The target is L-rhamnose mutarotase.

Target sequence: MTQTRERVCFLLSLRPDRIEDYLAAHATVWPEMLAALREAGWTNYSLFLRPEDGLVVGYLETPDFAAAQAAMAASEVDARWQATMAQYFQPGARPGDGMHRLTEYFHLD

Starting nanobody, numbered sequentially along the chain: EVQLVESGGGLVQPGGSLTLSCAASGFTVSLSQMAWYRQAPGKKRELVAAINSKGSRVYMDSVKGRFTISRDNAKNSVYLQMNSLRAEDTAVYYCARLGFTLGGFVSWGQGTLVTVSS

Modelled complex:
Amino acid sequence: MTQTRERVCFLLSLRPDRIEDYLAAHATVWPEMLAALREAGWTNYSLFLRPEDGLVVGYLETPDFAAAQAAMAASEVDARWQATMAQYFQPGARPGDGMHRLTEYFHLD
Amino acid sequence: EVQLVESGGGLVQPGGSLTLSCAASGFTVSLSQMAWYRQAPGKKRELVAAINSKGSRVYMDSVKGRFTISRDNAKNSVYLQMNSLRAEDTAVYYCARLGFTLGGFVSWGQGTLVTVSS
């Protein structure tokens, strides 16, 4: 039997003045970071950008998103990756703006 | 609501020590990746030290052996012990809760100033 997978969609908000550098950083994602994501159950994972204001929409599928999050929180490579990402979310970009998960309200197989 | 409140900054002579504290609310520190960053005038904000949910620690090379990151789960707090301080350690130090997505995210405190000067 195929395990039911969660579909997860979330929003991130970038500093508008750092969008180009942010995109460049994602063109060169470390192989070990990609491996950590795969091992943590992140699949079919895409990031979309609205360039006018730096809105990022993330989508992924995973058997268990709580477990996927916990695996990344325990990962040393993720800690280093998050450290390089932090500059794109500096205080001027609303310090309280973390990841905002959206509710799925429609799906077609 | 996530809040991070730093304290413990101040003026210290070279070779001195300070302990920075970060009181967190709105999330559980022991289940999170936590970090200290610093930013000197005109410089980019840079990672100083981090601790993941397993308690594994990383440090930037220039502070290894001098700085220690730690946490107190009962107080939901993170600390940075800074020893053998140098003039180049002068900066605003920020507590941060790191994200877990490839796109990244971070929650910042307001910062505490450390000045190392004779």

All structures and binding effects here come from a computational model's assessment of the interface, and none is measured.

Step 1 is N52T, in the binder's CDR2, and predicted binding is stronger. Asn52 rests against target Ala74 and hydrogen bonds to its backbone. Thr52 gives up that bond but stays against Ala74 and adds contact with target Glu76. The fit of a compact, branched side chain seems to be worth more here than the amide's hydrogen bond. Thr52 enters the working design.

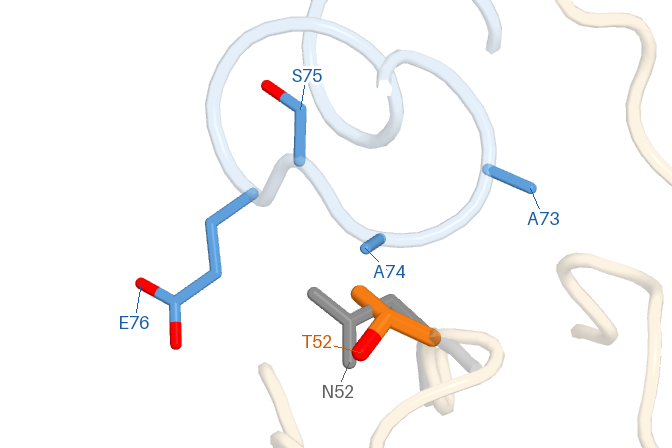
N52T, with the old side chain in gray, the new one in orange, and target Ala73, Ala74, Ser75 and Glu76 in blue. Each close-up shows one of several predicted models, with close polar atoms joined by dashes; the text counts only contacts that most of the models share.

Step 2, G103F in CDR3, is predicted to destabilize the complex severely. Gly103 makes a backbone hydrogen bond to target Tyr22. Phe103 loses it while laying its ring against target Leu12, Leu14, Tyr22 and Phe89. Nearby, binder Thr101 leaves target Phe10, and binder Leu102 loses its backbone bond to target Tyr45. The ring probably finds room only by displacing the loop, and Gly103 stays.

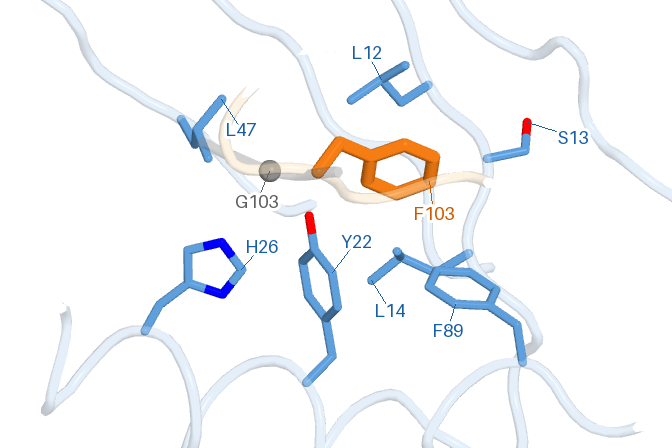
G103F, shown with target Leu12, Leu14, Tyr22 and Phe89.

In step 3, the CDR3 substitution L102Q underperforms in silico. Leu102 sits among target His26, Val29, Met33, Leu37, Tyr45, Leu47 and Trp81, with its backbone hydrogen bonded to His26, Tyr45 and Trp81. Gln102 bonds to His26, but lacks those backbone bonds and no longer reaches Val29, Met33 or Leu37. A polar amide is likely a poor match for this largely hydrophobic pocket. The working design keeps Leu102.

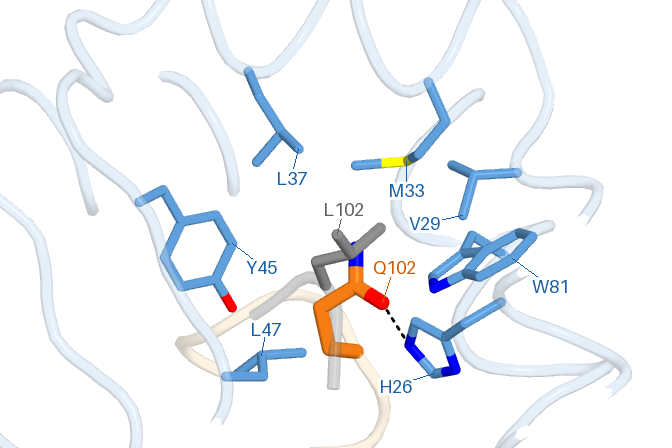
L102Q among target His26, Val29, Met33, Leu37, Tyr45, Leu47 and Trp81.

Step 4 makes F100I, also in CDR3, and the variant is predicted to bind worse. The Phe100 ring lies against target Trp42, Gln69 and Met99. Ile100 holds on to Trp42 and Gln69 and picks up Met72 and Ala73, but both it and binder Phe105 are out of contact with target Met99. Hydrophobicity alone apparently cannot replace the reach and flat face of the ring, so Phe100 is retained.

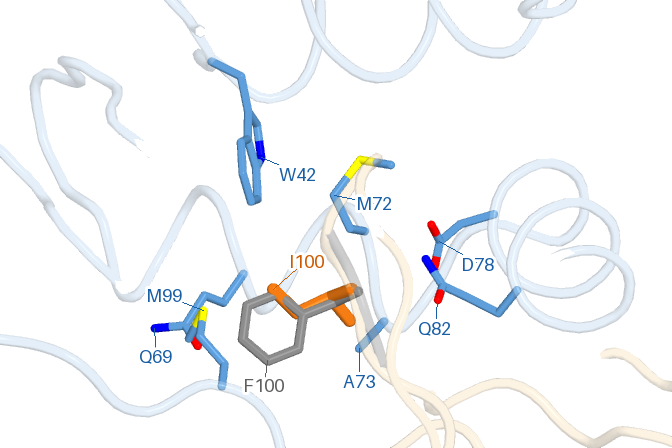
F100I beside target Trp42, Gln69, Met72, Ala73 and Met99.

With G99E in CDR3, step 5, predicted binding is weaker. Gly99 only grazes target Asp78 and Gln82. Glu99 gains a backbone hydrogen bond to Gln82, but its carboxylate finds no partner, and the adjacent binder Phe100 comes away from target Trp42 and Gln69. Fitting a long, charged side chain here may cost the neighboring ring its seat. The substitution is dropped.

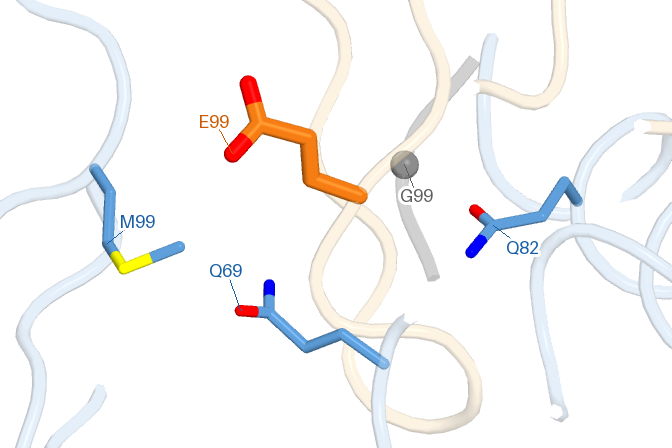
G99E with target Gln69, Gln82 and Met99.

Step 6, G104N in CDR3, is predicted to diminish binding sharply. Gly104 makes only glancing contact with target Leu12, Gln82, Met85 and Phe89. Asn104 presses against Met85 and Phe89, placing an amide beside nonpolar groups with no hydrogen bond to the target. Binder Leu102 also loses its backbone bond to target Tyr45, which suggests that the loop has little room for a side chain here. Gly104 remains.

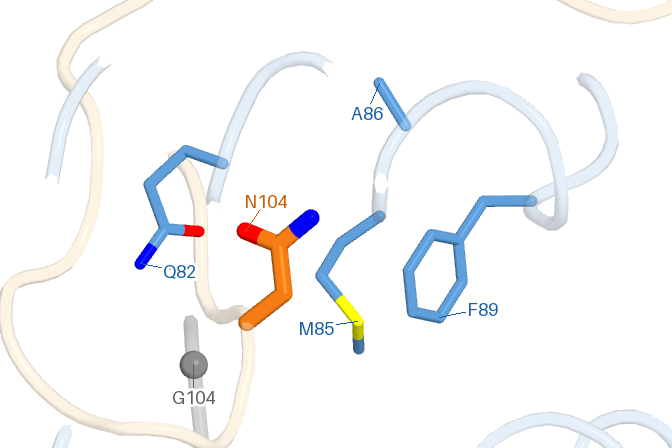
G104N next to target Gln82, Met85, Ala86 and Phe89.

Step 7 brings Q33I to CDR1, and it outperforms the working design in silico. Gln33 touches target Ala73 and Ala79 and hydrogen bonds to Asp78 and the Ala79 backbone. Ile33 fits against the same residues without hydrogen bonds, while binder Tyr37 loses some contact with target Ala83. A less flexible, branched side chain plausibly suits this alanine-rich surface, where glutamine's bonds may do little more than replace bonds to water. Ile33 is carried forward with Thr52.

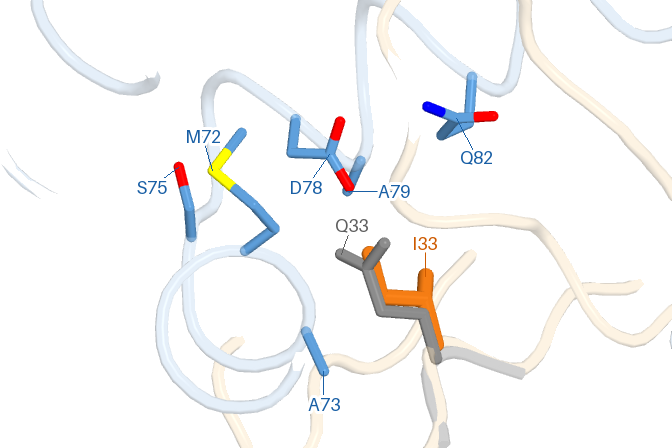
Q33I, shown with target Ala73, Asp78 and Ala79.

In step 8, F100E in CDR3 is predicted to destabilize the complex. Glu100 stays against target Gln69 and forms a hydrogen bond to it, but gives up the contacts that Phe100 has with target Trp42 and Met99. As with isoleucine, the likely cost is the missing aromatic surface, which the polar bond does not repay. Phe100 stays in place.

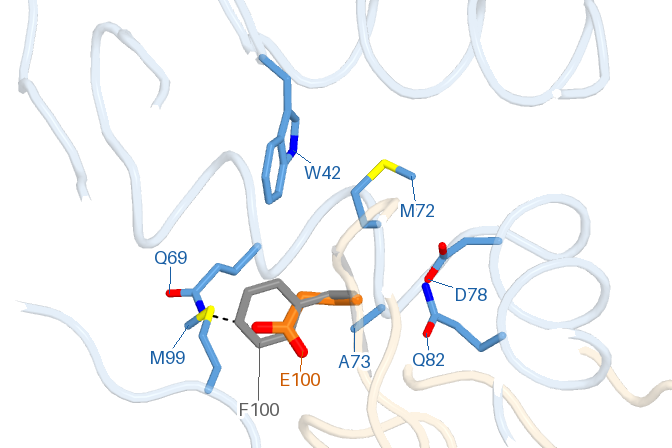
F100E near target Trp42, Gln69 and Met99.

Step 9 is F105G in CDR3, and predicted binding is much weaker. Phe105 covers target Leu12, Gly98 and Met99, and its backbone hydrogen bonds to target Gln82. Gly105 merely brushes Leu12, Gln82 and Phe89 and makes no such bond. Removing the ring presumably leaves a hydrophobic patch uncovered and loosens a loop already rich in glycine. The working design is unchanged.

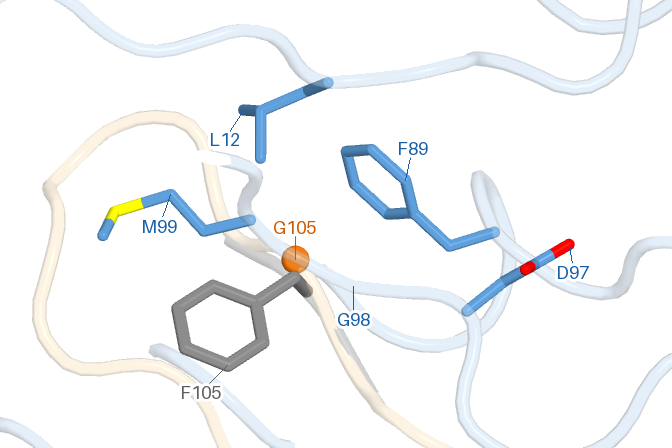
F105G with target Leu12, Phe89, Gly98 and Met99.

The step 10 variant, G103Y in CDR3, is predicted to bind far worse. Tyr103 preserves glycine's backbone bond to target Tyr22 and adds contact with target Leu12. Yet binder Thr101 again parts from target Phe10, and binder Leu102 again loses its bond to target Tyr45. Both aromatic substitutions at 103 share these losses, so disturbance of the neighboring residues is a better explanation than the fate of the Tyr22 bond. Gly103 is kept.

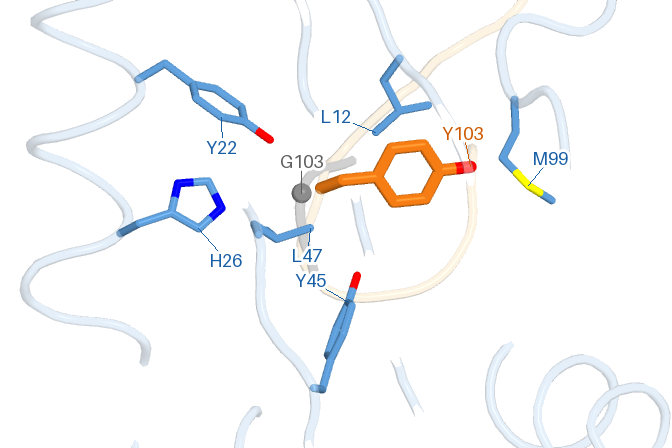
G103Y among target Leu12, Tyr22, His26 and Tyr45.

Step 11, F105L in CDR3, underperforms by a wide margin in silico. Leu105 retains the backbone bond to target Gln82 and the contacts with Gly98 and Met99, but falls short of target Leu12. Binder Val106 also loses target Phe89, and binder Lys44 comes near the like-charged target Arg18. Neither glycine nor leucine properly engages Leu12, suggesting that this site needs the full span of the ring. Phe105 remains.

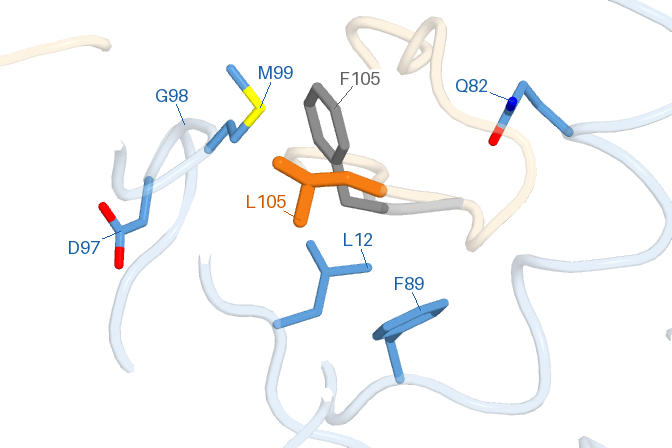
F105L beside target Leu12, Gln82, Gly98 and Met99.

In step 12, L102F in CDR3 is predicted to diminish binding greatly. Phe102 still meets target His26, Tyr45, Leu47 and Trp81, but lacks leucine's backbone hydrogen bonds and its contacts with Val29, Met33 and Leu37. Binder Thr101 loses its hold on target Phe10 and Gln82 as well. Taken with L102Q, this implies that the pocket selects for shape as well as hydrophobicity, and that a rigid ring cannot settle as leucine does. Leu102 is retained.

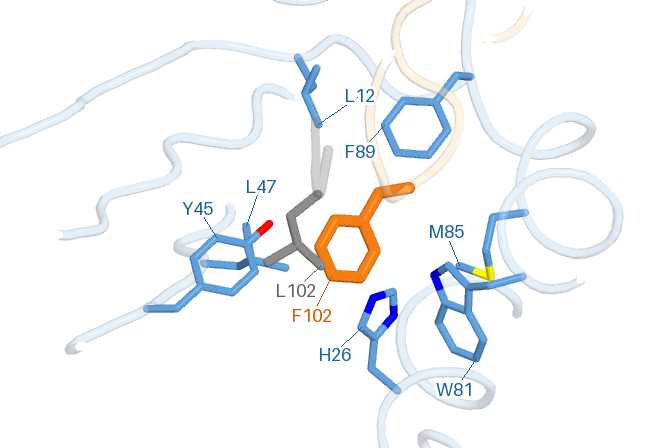
L102F, with the old binder laid onto the new pose, near target His26, Tyr45, Leu47 and Trp81.

Step 13 makes S53N in CDR2, and predicted binding is far weaker. Ser53 hydrogen bonds to the backbone of target Ala73 and Ala74, alongside a main-chain bond to Ala73. Asn53 keeps the main-chain bond and the Ala74 bond, but its side chain bonds to target Ala70 in place of Ala73. Farther off, binder Tyr37 loses its bond to target Ala83, and binder Val106 leaves target Phe89. The longer side chain may shift the binder, although the contacts do not fully explain so large a drop. Ser53 stays.

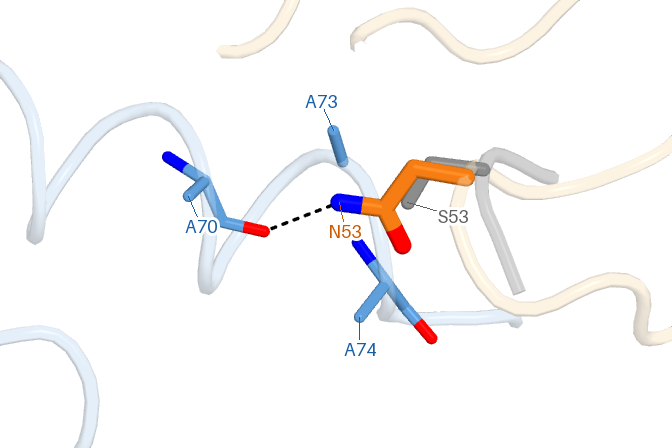
S53N with target Ala70, Ala73 and Ala74.

Step 14, I33T in CDR1, leaves predicted binding essentially unchanged. Ile33 lies against target Ala73, Asp78 and Ala79, whereas Thr33 rests on Ala79 and hydrogen bonds to the Ala73 backbone. The new bond may offset the smaller contact surface. Both residues branch at the beta carbon, so that compact shape could matter more than polarity. The working design continues with Ile33.

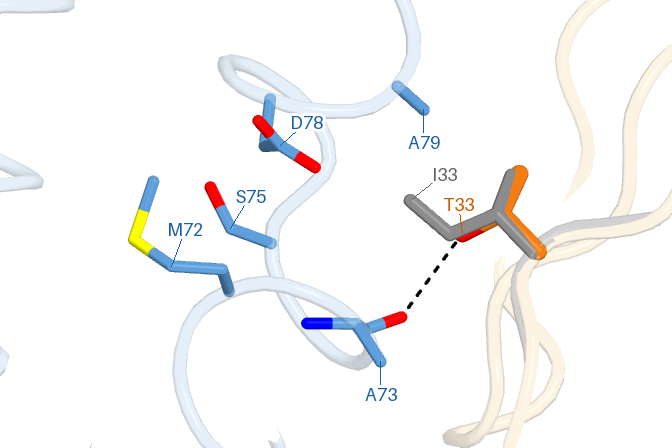
I33T next to target Ala73, Asp78 and Ala79.

In step 15, S107N in CDR3 is predicted to boost binding. Ser107 scarcely reaches target Gly96, while Asn107 hydrogen bonds to the backbone of target Asp97. Binder Gly99 also gains a backbone bond to target Gln82. The amide appears long enough to bridge a gap to this target loop that serine leaves open. Asn107 joins Ile33 and Thr52 in the working design.

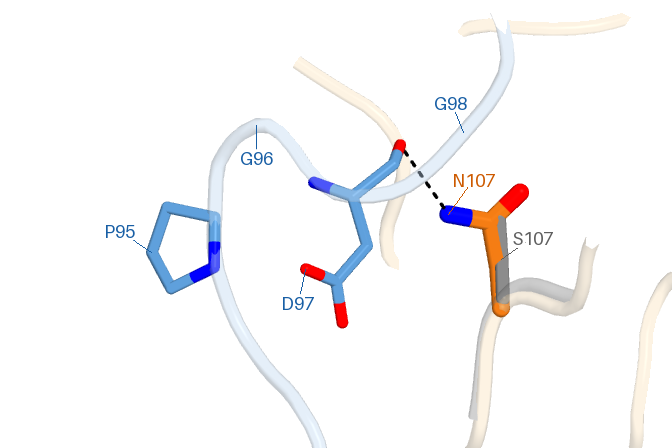
S107N alongside target Pro95, Gly96, Asp97 and Gly98.

Step 16, S53Y in CDR2, is predicted to destabilize the complex markedly. Tyr53 spreads over target Ala70, Ala73 and Ala74 and keeps the main-chain bond to Ala73, but serine's side-chain hydrogen bonds are gone. Binder Thr52 loses target Glu76, and binder Gly99 loses its bond to target Gln82. Both larger replacements fare badly, which points to a need for a small hydroxyl close to the target helix. Ser53 is kept.

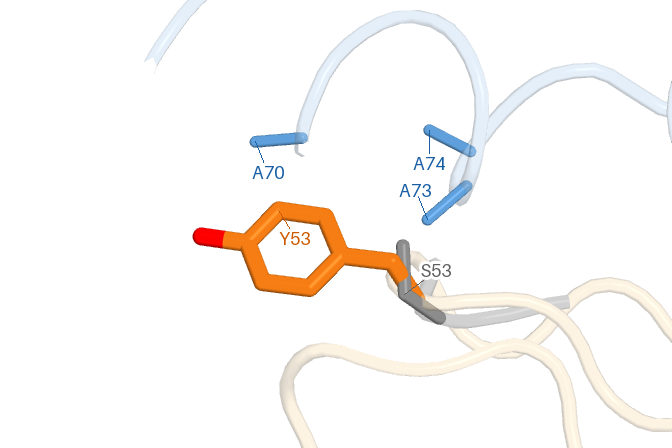
S53Y, shown with target Ala70, Ala73 and Ala74.

Step 17 is K54D in CDR2, and the variant is predicted to bind much worse. Lys54 leans on target Ala74. The Asp54 variant cannot be placed reliably on the target, so there are no new contacts to explain the result. A short, negative side chain might be unwelcome near target Glu76 and Asp78, but this is conjecture, since Lys54 shows no salt bridge to either. Lys54 remains.

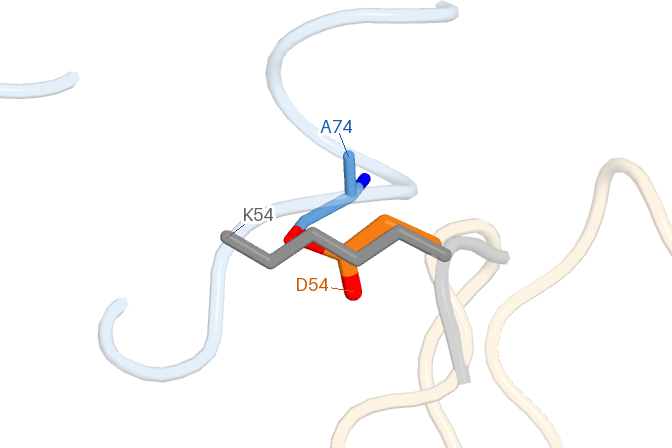
K54D, with the variant laid onto the earlier design's pose, beside target Ala74.

The best design overall is the working design from step 15, Q33I/N52T/S107N. Its predicted binding is much stronger than that of the starting nanobody, and its interface is modelled with confidence.

Final sequence: EVQLVESGGGLVQPGGSLTLSCAASGFTVSLSIMAWYRQAPGKKRELVAAITSKGSRVYMDSVKGRFTISRDNAKNSVYLQMNSLRAEDTAVYYCARLGFTLGGFVNWGQGTLVTVSS

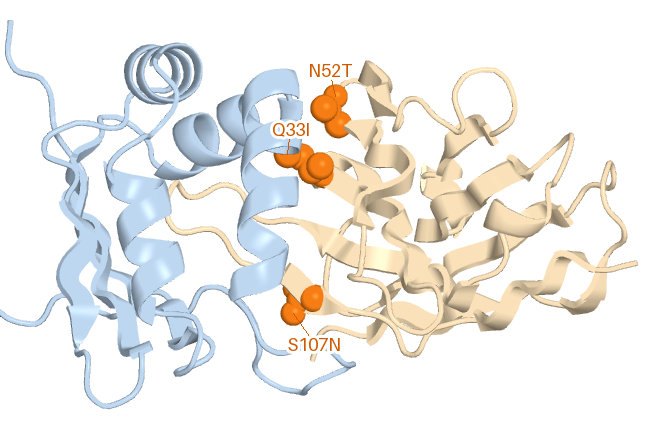
The whole final complex, with the target in pale blue, the binder in pale orange and the Q33I/N52T/S107N side chains as orange spheres.

For this target, the predictions favor an interface carried by CDR3 hydrophobic residues of particular shapes. Binder Leu102 fills the pocket lined by target Val29, Met33 and Leu37, with its backbone bonded to His26, Tyr45 and Trp81. Phenylalanine is preferred at binder position 100, against target Trp42, Gln69 and Met99, and at 105, against target Leu12, Gly98 and Met99. Glycines at binder positions 99, 103 and 104 appear to let these anchors seat, and asparagine at 107 adds a link to the backbone of target Asp97.

Along the target's alanine-rich stretch from Ala70 to Ala79, the predictions favor mostly compact binder side chains: isoleucine or threonine at 33, threonine at 52 and serine at 53, with lysine retained at 54. They disfavor larger residues at 53, aspartate at 54, bulky replacements for those CDR3 glycines, loss of the ring at 100 or 105, and a polar or aromatic residue at 102. Extra contacts at one position tend not to improve predicted binding when they come at the expense of the CDR3 anchors.